A nanobody against a Bacteroidales helix-turn-helix protein

A protein surface that mixes leucines and methionines with polar and charged groups poses a double problem: a binder has to cover the greasy side chains while compensating any polar group it takes away from water. The site on this target, a helix-turn-helix domain-containing protein from Bacteroidales, is such a surface.

Target sequence: MRKELKVKKSPGDSYTETLLLLMQDMGIDEICRLRGLKPVTVYSHISQLIRERKYNDWSRFISVYEIEAVAKVTAAGGNMENPELKPIFEALGEKINYGKIRLALAVLSLNR

Starting nanobody: EVQLVESGGGVVQPGRSLRLSCAASGFTFSDYTDHWVRQAPGKGLEWIGNINDGGTTNYNPSLKSLVTISRDDSTNTLYLQMNSLRAEDTAIYYCARVERRRGGSSRASWFFYWGKGTLVTVSS

The predicted pose of the binder on its target:
Amino acid sequence: MRKELKVKKSPGDSYTETLLLLMQDMGIDEICRLRGLKPVTVYSHISQLIRERKYNDWSRFISVYEIEAVAKVTAAGGNMENPELKPIFEALGEKINYGKIRLALAVLSLNR
Amino acid sequence: EVQLVESGGGVVQPGRSLRLSCAASGFTFSDYTDHWVRQAPGKGLEWIGNINDGGTTNYNPSLKSLVTISRDDSTNTLYLQMNSLRAEDTAIYYCARVERRRGGSSRASWFFYWGKGTLVTVSS
Repeated sequence: MRKELKVKKSPGDSYTETLLLLMQDMGIDEICRLRGLKPVTVYSHISQLIRERKYNDWSRFISVYEIEAVAKVTAAGGNMENPELKPIFEALGEKINYGKIRLALAVLSLNR
Repeated sequence: EVQLVESGGGVVQPGRSLRLSCAASGFTFSDYTDHWVRQAPGKGLEWIGNINDGGTTNYNPSLKSLVTISRDDSTNTLYLQMNSLRAEDTAIYYCARVERRRGGSSRASWFFYWGKGTLVTVSS
């Protein structure tokens, strides 16, 4: 397996490359392999794309139930823009990874 | 390997139209999609739209009425037609190609290519 010969550095923003790959219907694991990224990084890219309303198909990667669980832990009054993820992760019994927590927060931010 | 070179940028007055080109060279392909992306001064990259190897196009909804993407397969050239240009359309415009190549026994490799960009300045 050749991890792949990376193409020339793009014009400056890594999450737009993730968007173009999402447009090819790639999943997170395939994007990770192609770009040499960790899953948490790809989730962060998707989360940013969602906050900027450049990508809206979040249900491919997270269920409504997972989003609701994050919402309960972050309860009204929390800062959805820059929350500390570790307390949320621990309050959820460590059952929802940091990437999904970040994605859930991005989706929840759209309803405010 | 594929090389992408944009051209057609320059200074243009508001309200005018402009067509950008992206010539692809050094090519091998099976499945691919070509994209146009732009970056305004001080901003992040903005996806404009794409066209796949079958000719199907998709557009950023906020730009859909202003742009048209096409490709001439005989010259391996991608085009972006932009109409009714405004100052906010000032940006560096890039083309990109996501290309899949199938290996011999079952392995597929993916390649991502970017052009160097062409500057469009919309100014009176």

Numbering is sequential along each chain and follows no antibody scheme. Every structure and binding outcome here is computed, and none is measured. The starting nanobody is the first running best, and a change is carried forward only where stated.

The first candidate makes T33->K in CDR1, where threonine hydrogen-bonds to target Q24. With lysine in place, the binder is predicted to underperform the running best. No reliable pose emerges, but a long, charged side chain may be a poor substitute for that short polar contact.

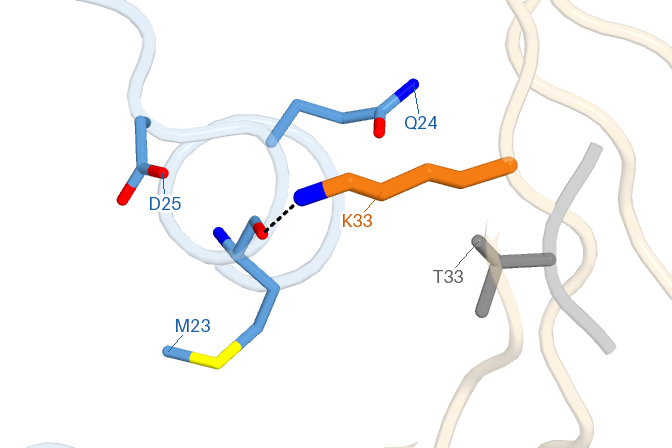
T33->K near target M23, Q24 and D25, with the old side chain gray, the new one orange and target residues blue. In every panel, a dashed line is a polar contact in that particular model; some don't hold up in repeat predictions, and the text doesn't count them.

Next is R107->L in CDR3, where arginine only grazes target M1. Per the model, this probably does not alter affinity. Leucine rests against M1, but a contact at the very end of the chain seems to be worth little.

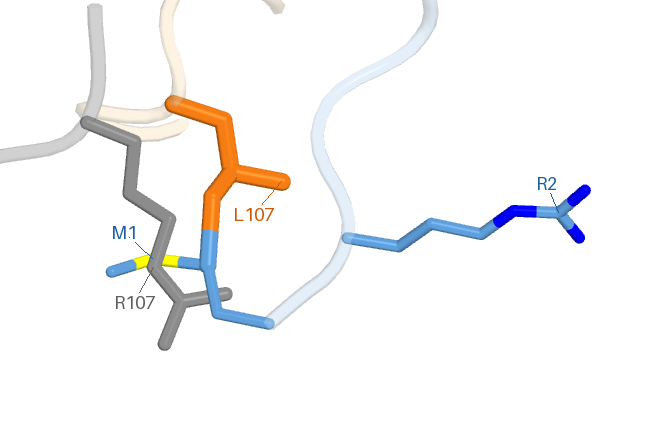
R107->L beside target M1 and R2.

F112->I changes a CDR3 ring that lies against target V7, E17, L20 and L21. Checked computationally, it looks like an upgrade and becomes the running best. Isoleucine keeps only the E17 contact. Elsewhere, binder H35 takes over from T33 in hydrogen-bonding to target Q24, and binder N50 bonds to the backbone of target M23, although binder L45 and W47 each lose a contact. The smaller side chain may let the surrounding interface settle more favorably.

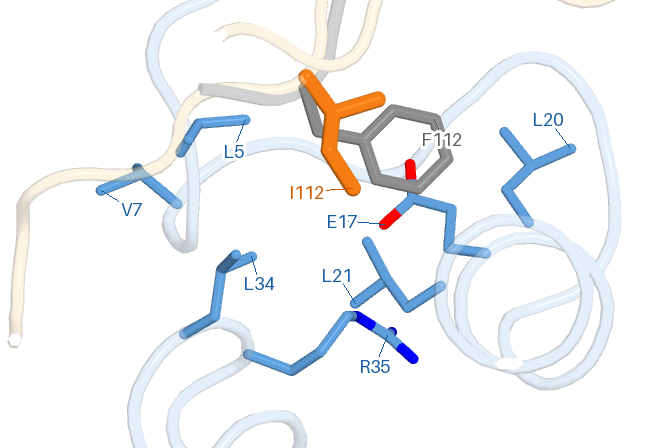
F112->I among target V7, E17, L20 and L21.

I112->R replaces the isoleucine touching target E17. As modeled, it appears to impair binding, and the binder cannot be placed with confidence. A nearby acid does not guarantee a salt bridge, and arginine may be too long or too polar for this space.

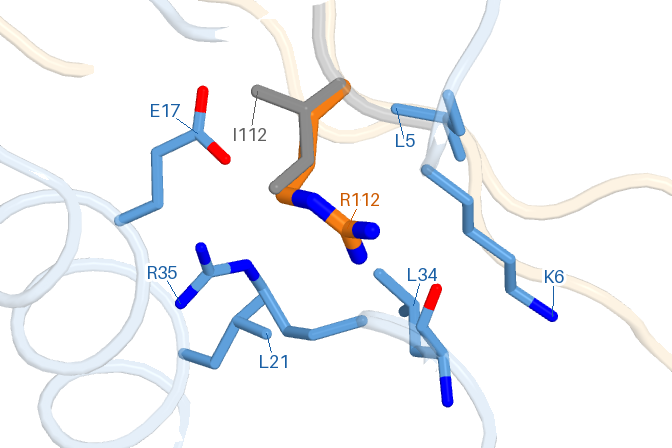
I112->R laid onto the earlier design's pose, near target E17, L21, L34 and R35.

R107->D reverses the charge of a binder residue that now has no lasting target contact. With aspartate in place, the binder is predicted to match the running best. Aspartate brushes target M1 and R2, while some contacts elsewhere disappear without evident cost, including the hydrogen bond from binder W114 to target E17.

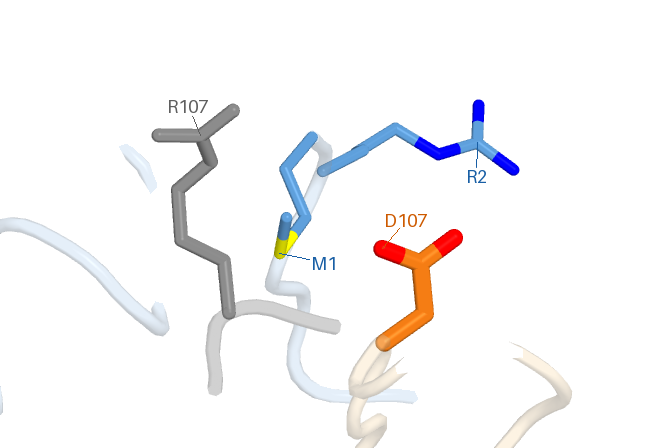
R107->D near target M1 and R2, with the old binder laid onto the new pose.

Y113->K changes a CDR3 tyrosine with no consistent hold on the target. Per the model, it probably lowers affinity. Lysine finds no partner either, yet the pose moves and binder F111 loses its contact with target L5. The tyrosine may help indirectly by supporting the loop's shape.

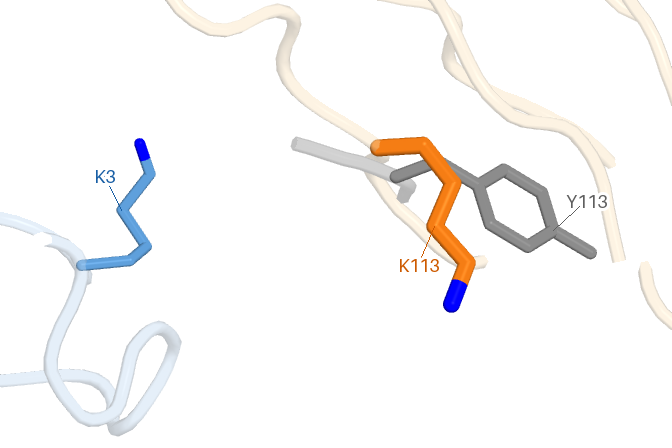
Y113->K near target K3.

R107->K keeps the positive charge at a position with no regular target partner. In the prediction, it looks like a wash. Lysine also stays free of the target, which fits the tolerance this position shows for leucine and aspartate.

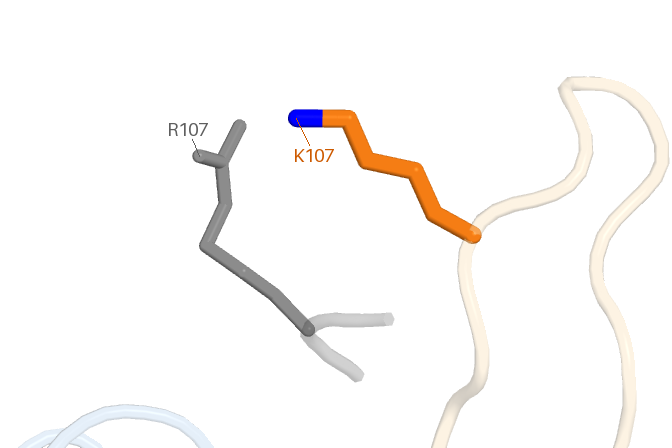
R107->K, with no target residue close enough to draw.

W110->Q replaces a CDR3 tryptophan resting on target M26 and L34. The modeled change appears to impair binding severely. There is no dependable pose to inspect, but polar glutamine is probably a poor cover for those hydrophobic side chains.

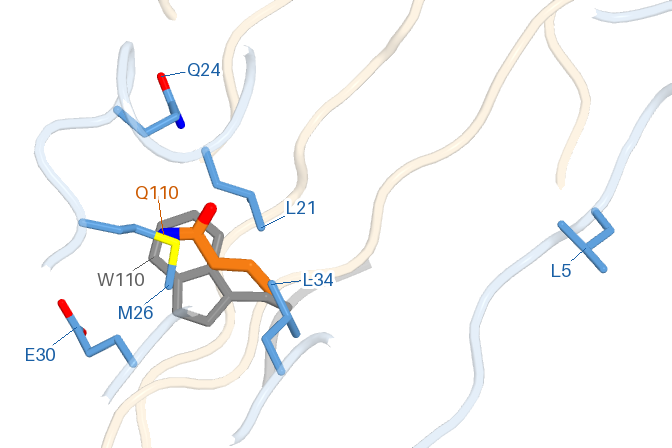
W110->Q among target L21, M26, E30 and L34.

W110->I replaces the same tryptophan on target M26 and L34. With isoleucine in place, the binder is predicted to outperform the running best, and the change is kept. The pose adjusts so that isoleucine meets target L34 and R35, binder V98 reaches target L20, and binder R100 forms a salt bridge with target E30. Binder L45 loses target G12. Taken with the glutamine result, this suggests that the position needs hydrophobic character, and that less bulk lets its neighbors engage.

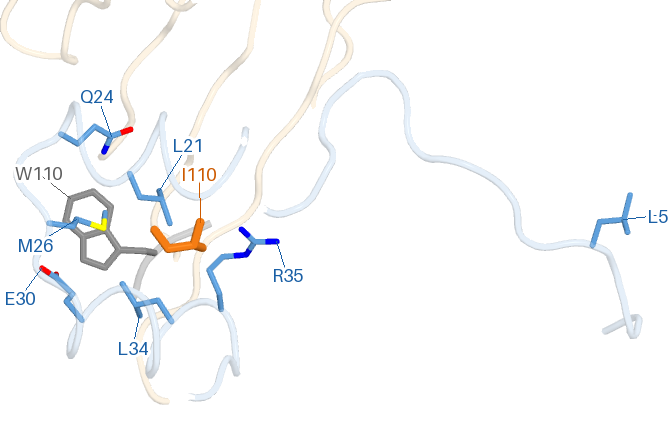
W110->I among target M26, E30, L34 and R35.

I112->W puts a double ring where isoleucine touches target E17. Per the model, it probably lowers affinity sharply, and no trustworthy pose remains. Crowding is a plausible cause, consistent with the earlier preference for isoleucine over phenylalanine.

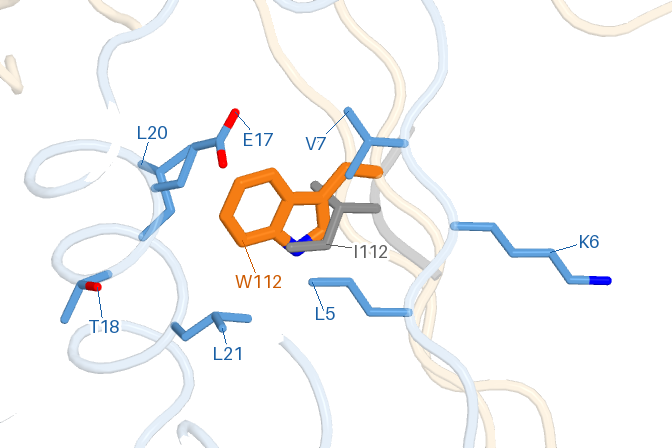
I112->W among target V7, E17, L20 and L21.

R100->E reverses the charge of the CDR3 residue paired with target E30. Checked computationally, it looks like a major downgrade. Glutamate pairs with target K3 instead, and in the shifted pose binder R107 and A108 engage target E4, while binder T33 and H35 let go of target Q24. Repulsion from E30 likely drives the rearrangement, and the new salt bridges do not seem to repay the losses.

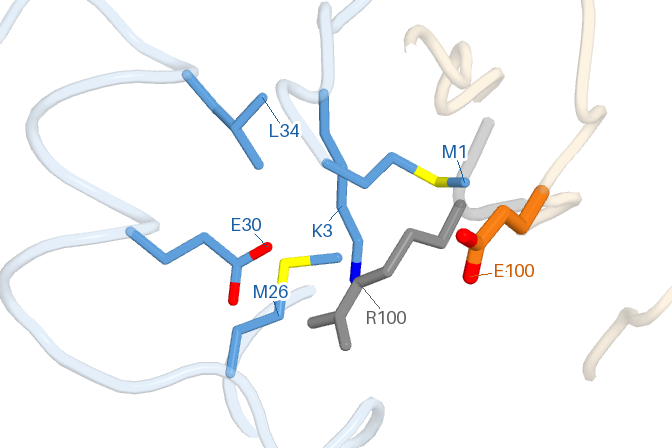
R100->E near target K3, M26, E30 and L34.

I112->L swaps the isoleucine on target E17 for its isomer. As modeled, this appears to impair binding greatly. Leucine touches target L5 as well as E17, but the binder shifts, and its H35 loses target Q24 even as its T33 regains a hydrogen bond there. Since the isomers are the same size, shape probably matters: isoleucine branches nearer the backbone.

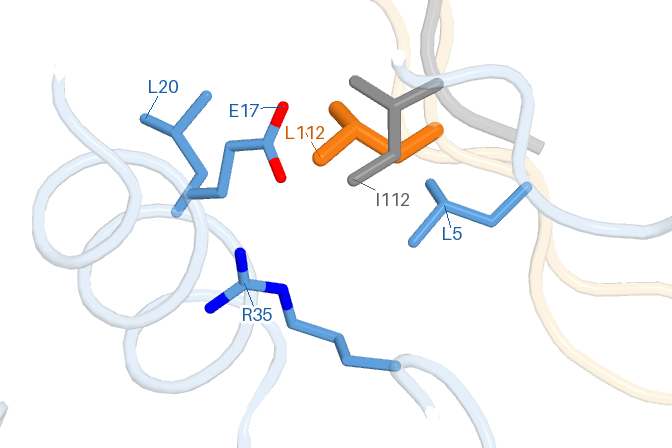
I112->L among target L5, E17, L20 and R35.

N58->F changes a CDR2 asparagine that just skims target M23. With phenylalanine in place, the binder is expected to match the running best. The ring makes no persistent contact, so its hydrophobic surface apparently goes unused.

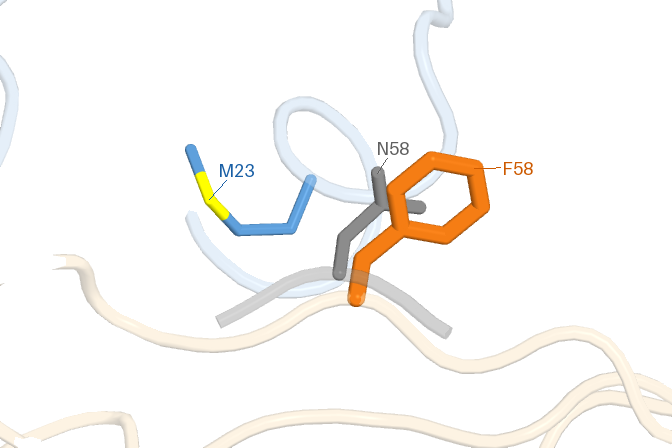
N58->F beside target M23.

N58->K changes that same asparagine at the edge of target M23. Per the model, it probably boosts affinity, and this candidate becomes the running best. Lysine hydrogen-bonds to the M23 backbone and forms a salt bridge with target D25, while binder I110 gains contacts with target L21 and M26. Its reach and positive charge likely suit these oxygen atoms in a way phenylalanine cannot.

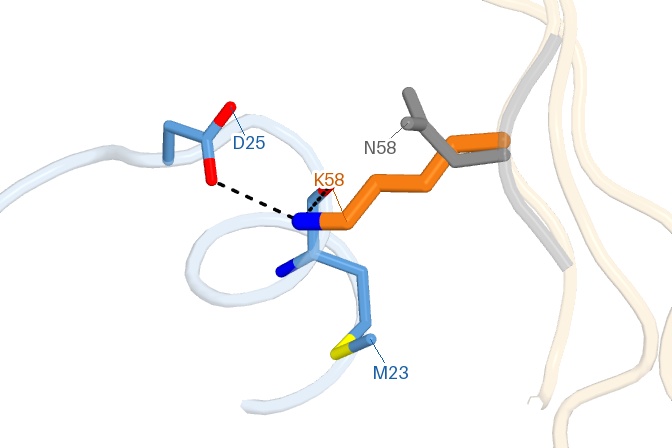
N58->K beside target M23 and D25.

T56->S removes a methyl group from a CDR2 residue with no stable target contact. In the prediction, it makes little difference. Serine stays clear too, so the methyl group probably contributes little to the interface.

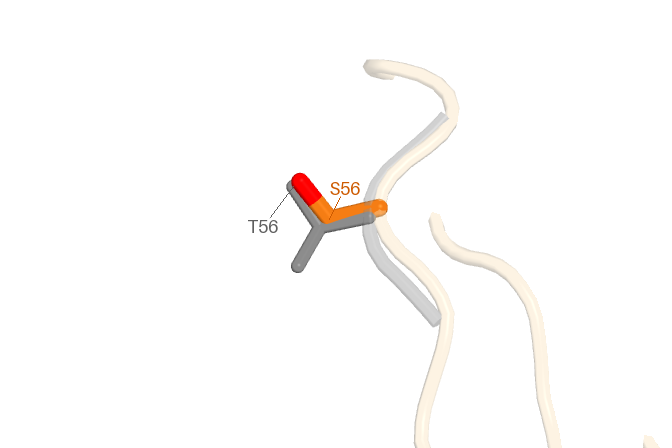
T56->S, with no target residue close enough to draw.

I112->G removes the side chain lying against target E17. The modeled change appears to impair binding. Glycine holds no target contact, and binder V98 loses target L21. Lost packing and a more flexible loop could both contribute, so smaller is not always better here.

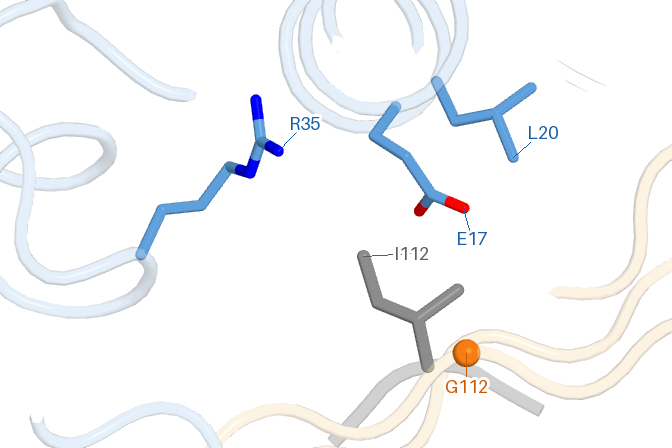
I112->G near target E17, L20 and R35.

The overall best carries F112->I, W110->I and N58->K. It is predicted to bind far better than the start, with moderate confidence in the modeled interface.

Final sequence: EVQLVESGGGVVQPGRSLRLSCAASGFTFSDYTDHWVRQAPGKGLEWIGNINDGGTTKYNPSLKSLVTISRDDSTNTLYLQMNSLRAEDTAIYYCARVERRRGGSSRASIFIYWGKGTLVTVSS

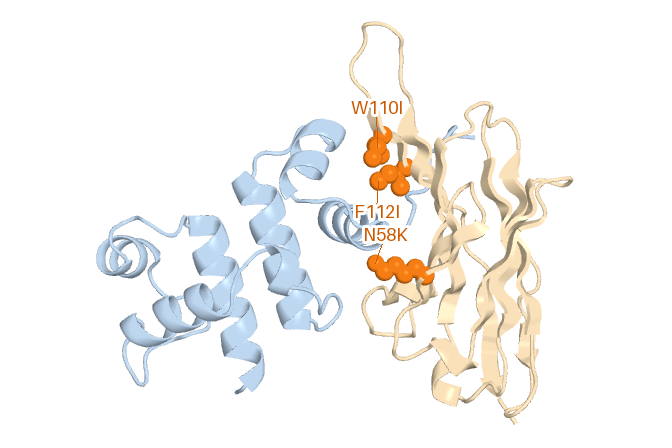
The final complex, with the target pale blue, the binder pale orange and side chains that differ from the start as orange spheres.

The predictions favor a binder that covers the target's hydrophobic residues with well-fitted nonpolar side chains. Binder V98 lies on target L20 and L21, and binder I110 on target L21, M26 and L34. At binder position 112, against target E17, compact, beta-branched isoleucine is preferred to every alternative tried. Framework residues L45, W47, Y94 and W114 extend the packing across target P11, T16, L20 and M23, although no candidate tests them.

Around that core, the predictions favor matched polar partners: positive charges at binder positions 58 and 100 for target D25 and E30, and hydrogen bonds from binder H35 and N50 to target Q24 and the M23 backbone. Binder positions 56 and 107 tolerate the changes tried. In the binder, the model argues against lysine at 33 or 113, an acid at 100, polar glutamine at 110, and a bulkier, charged, differently branched or absent side chain at 112.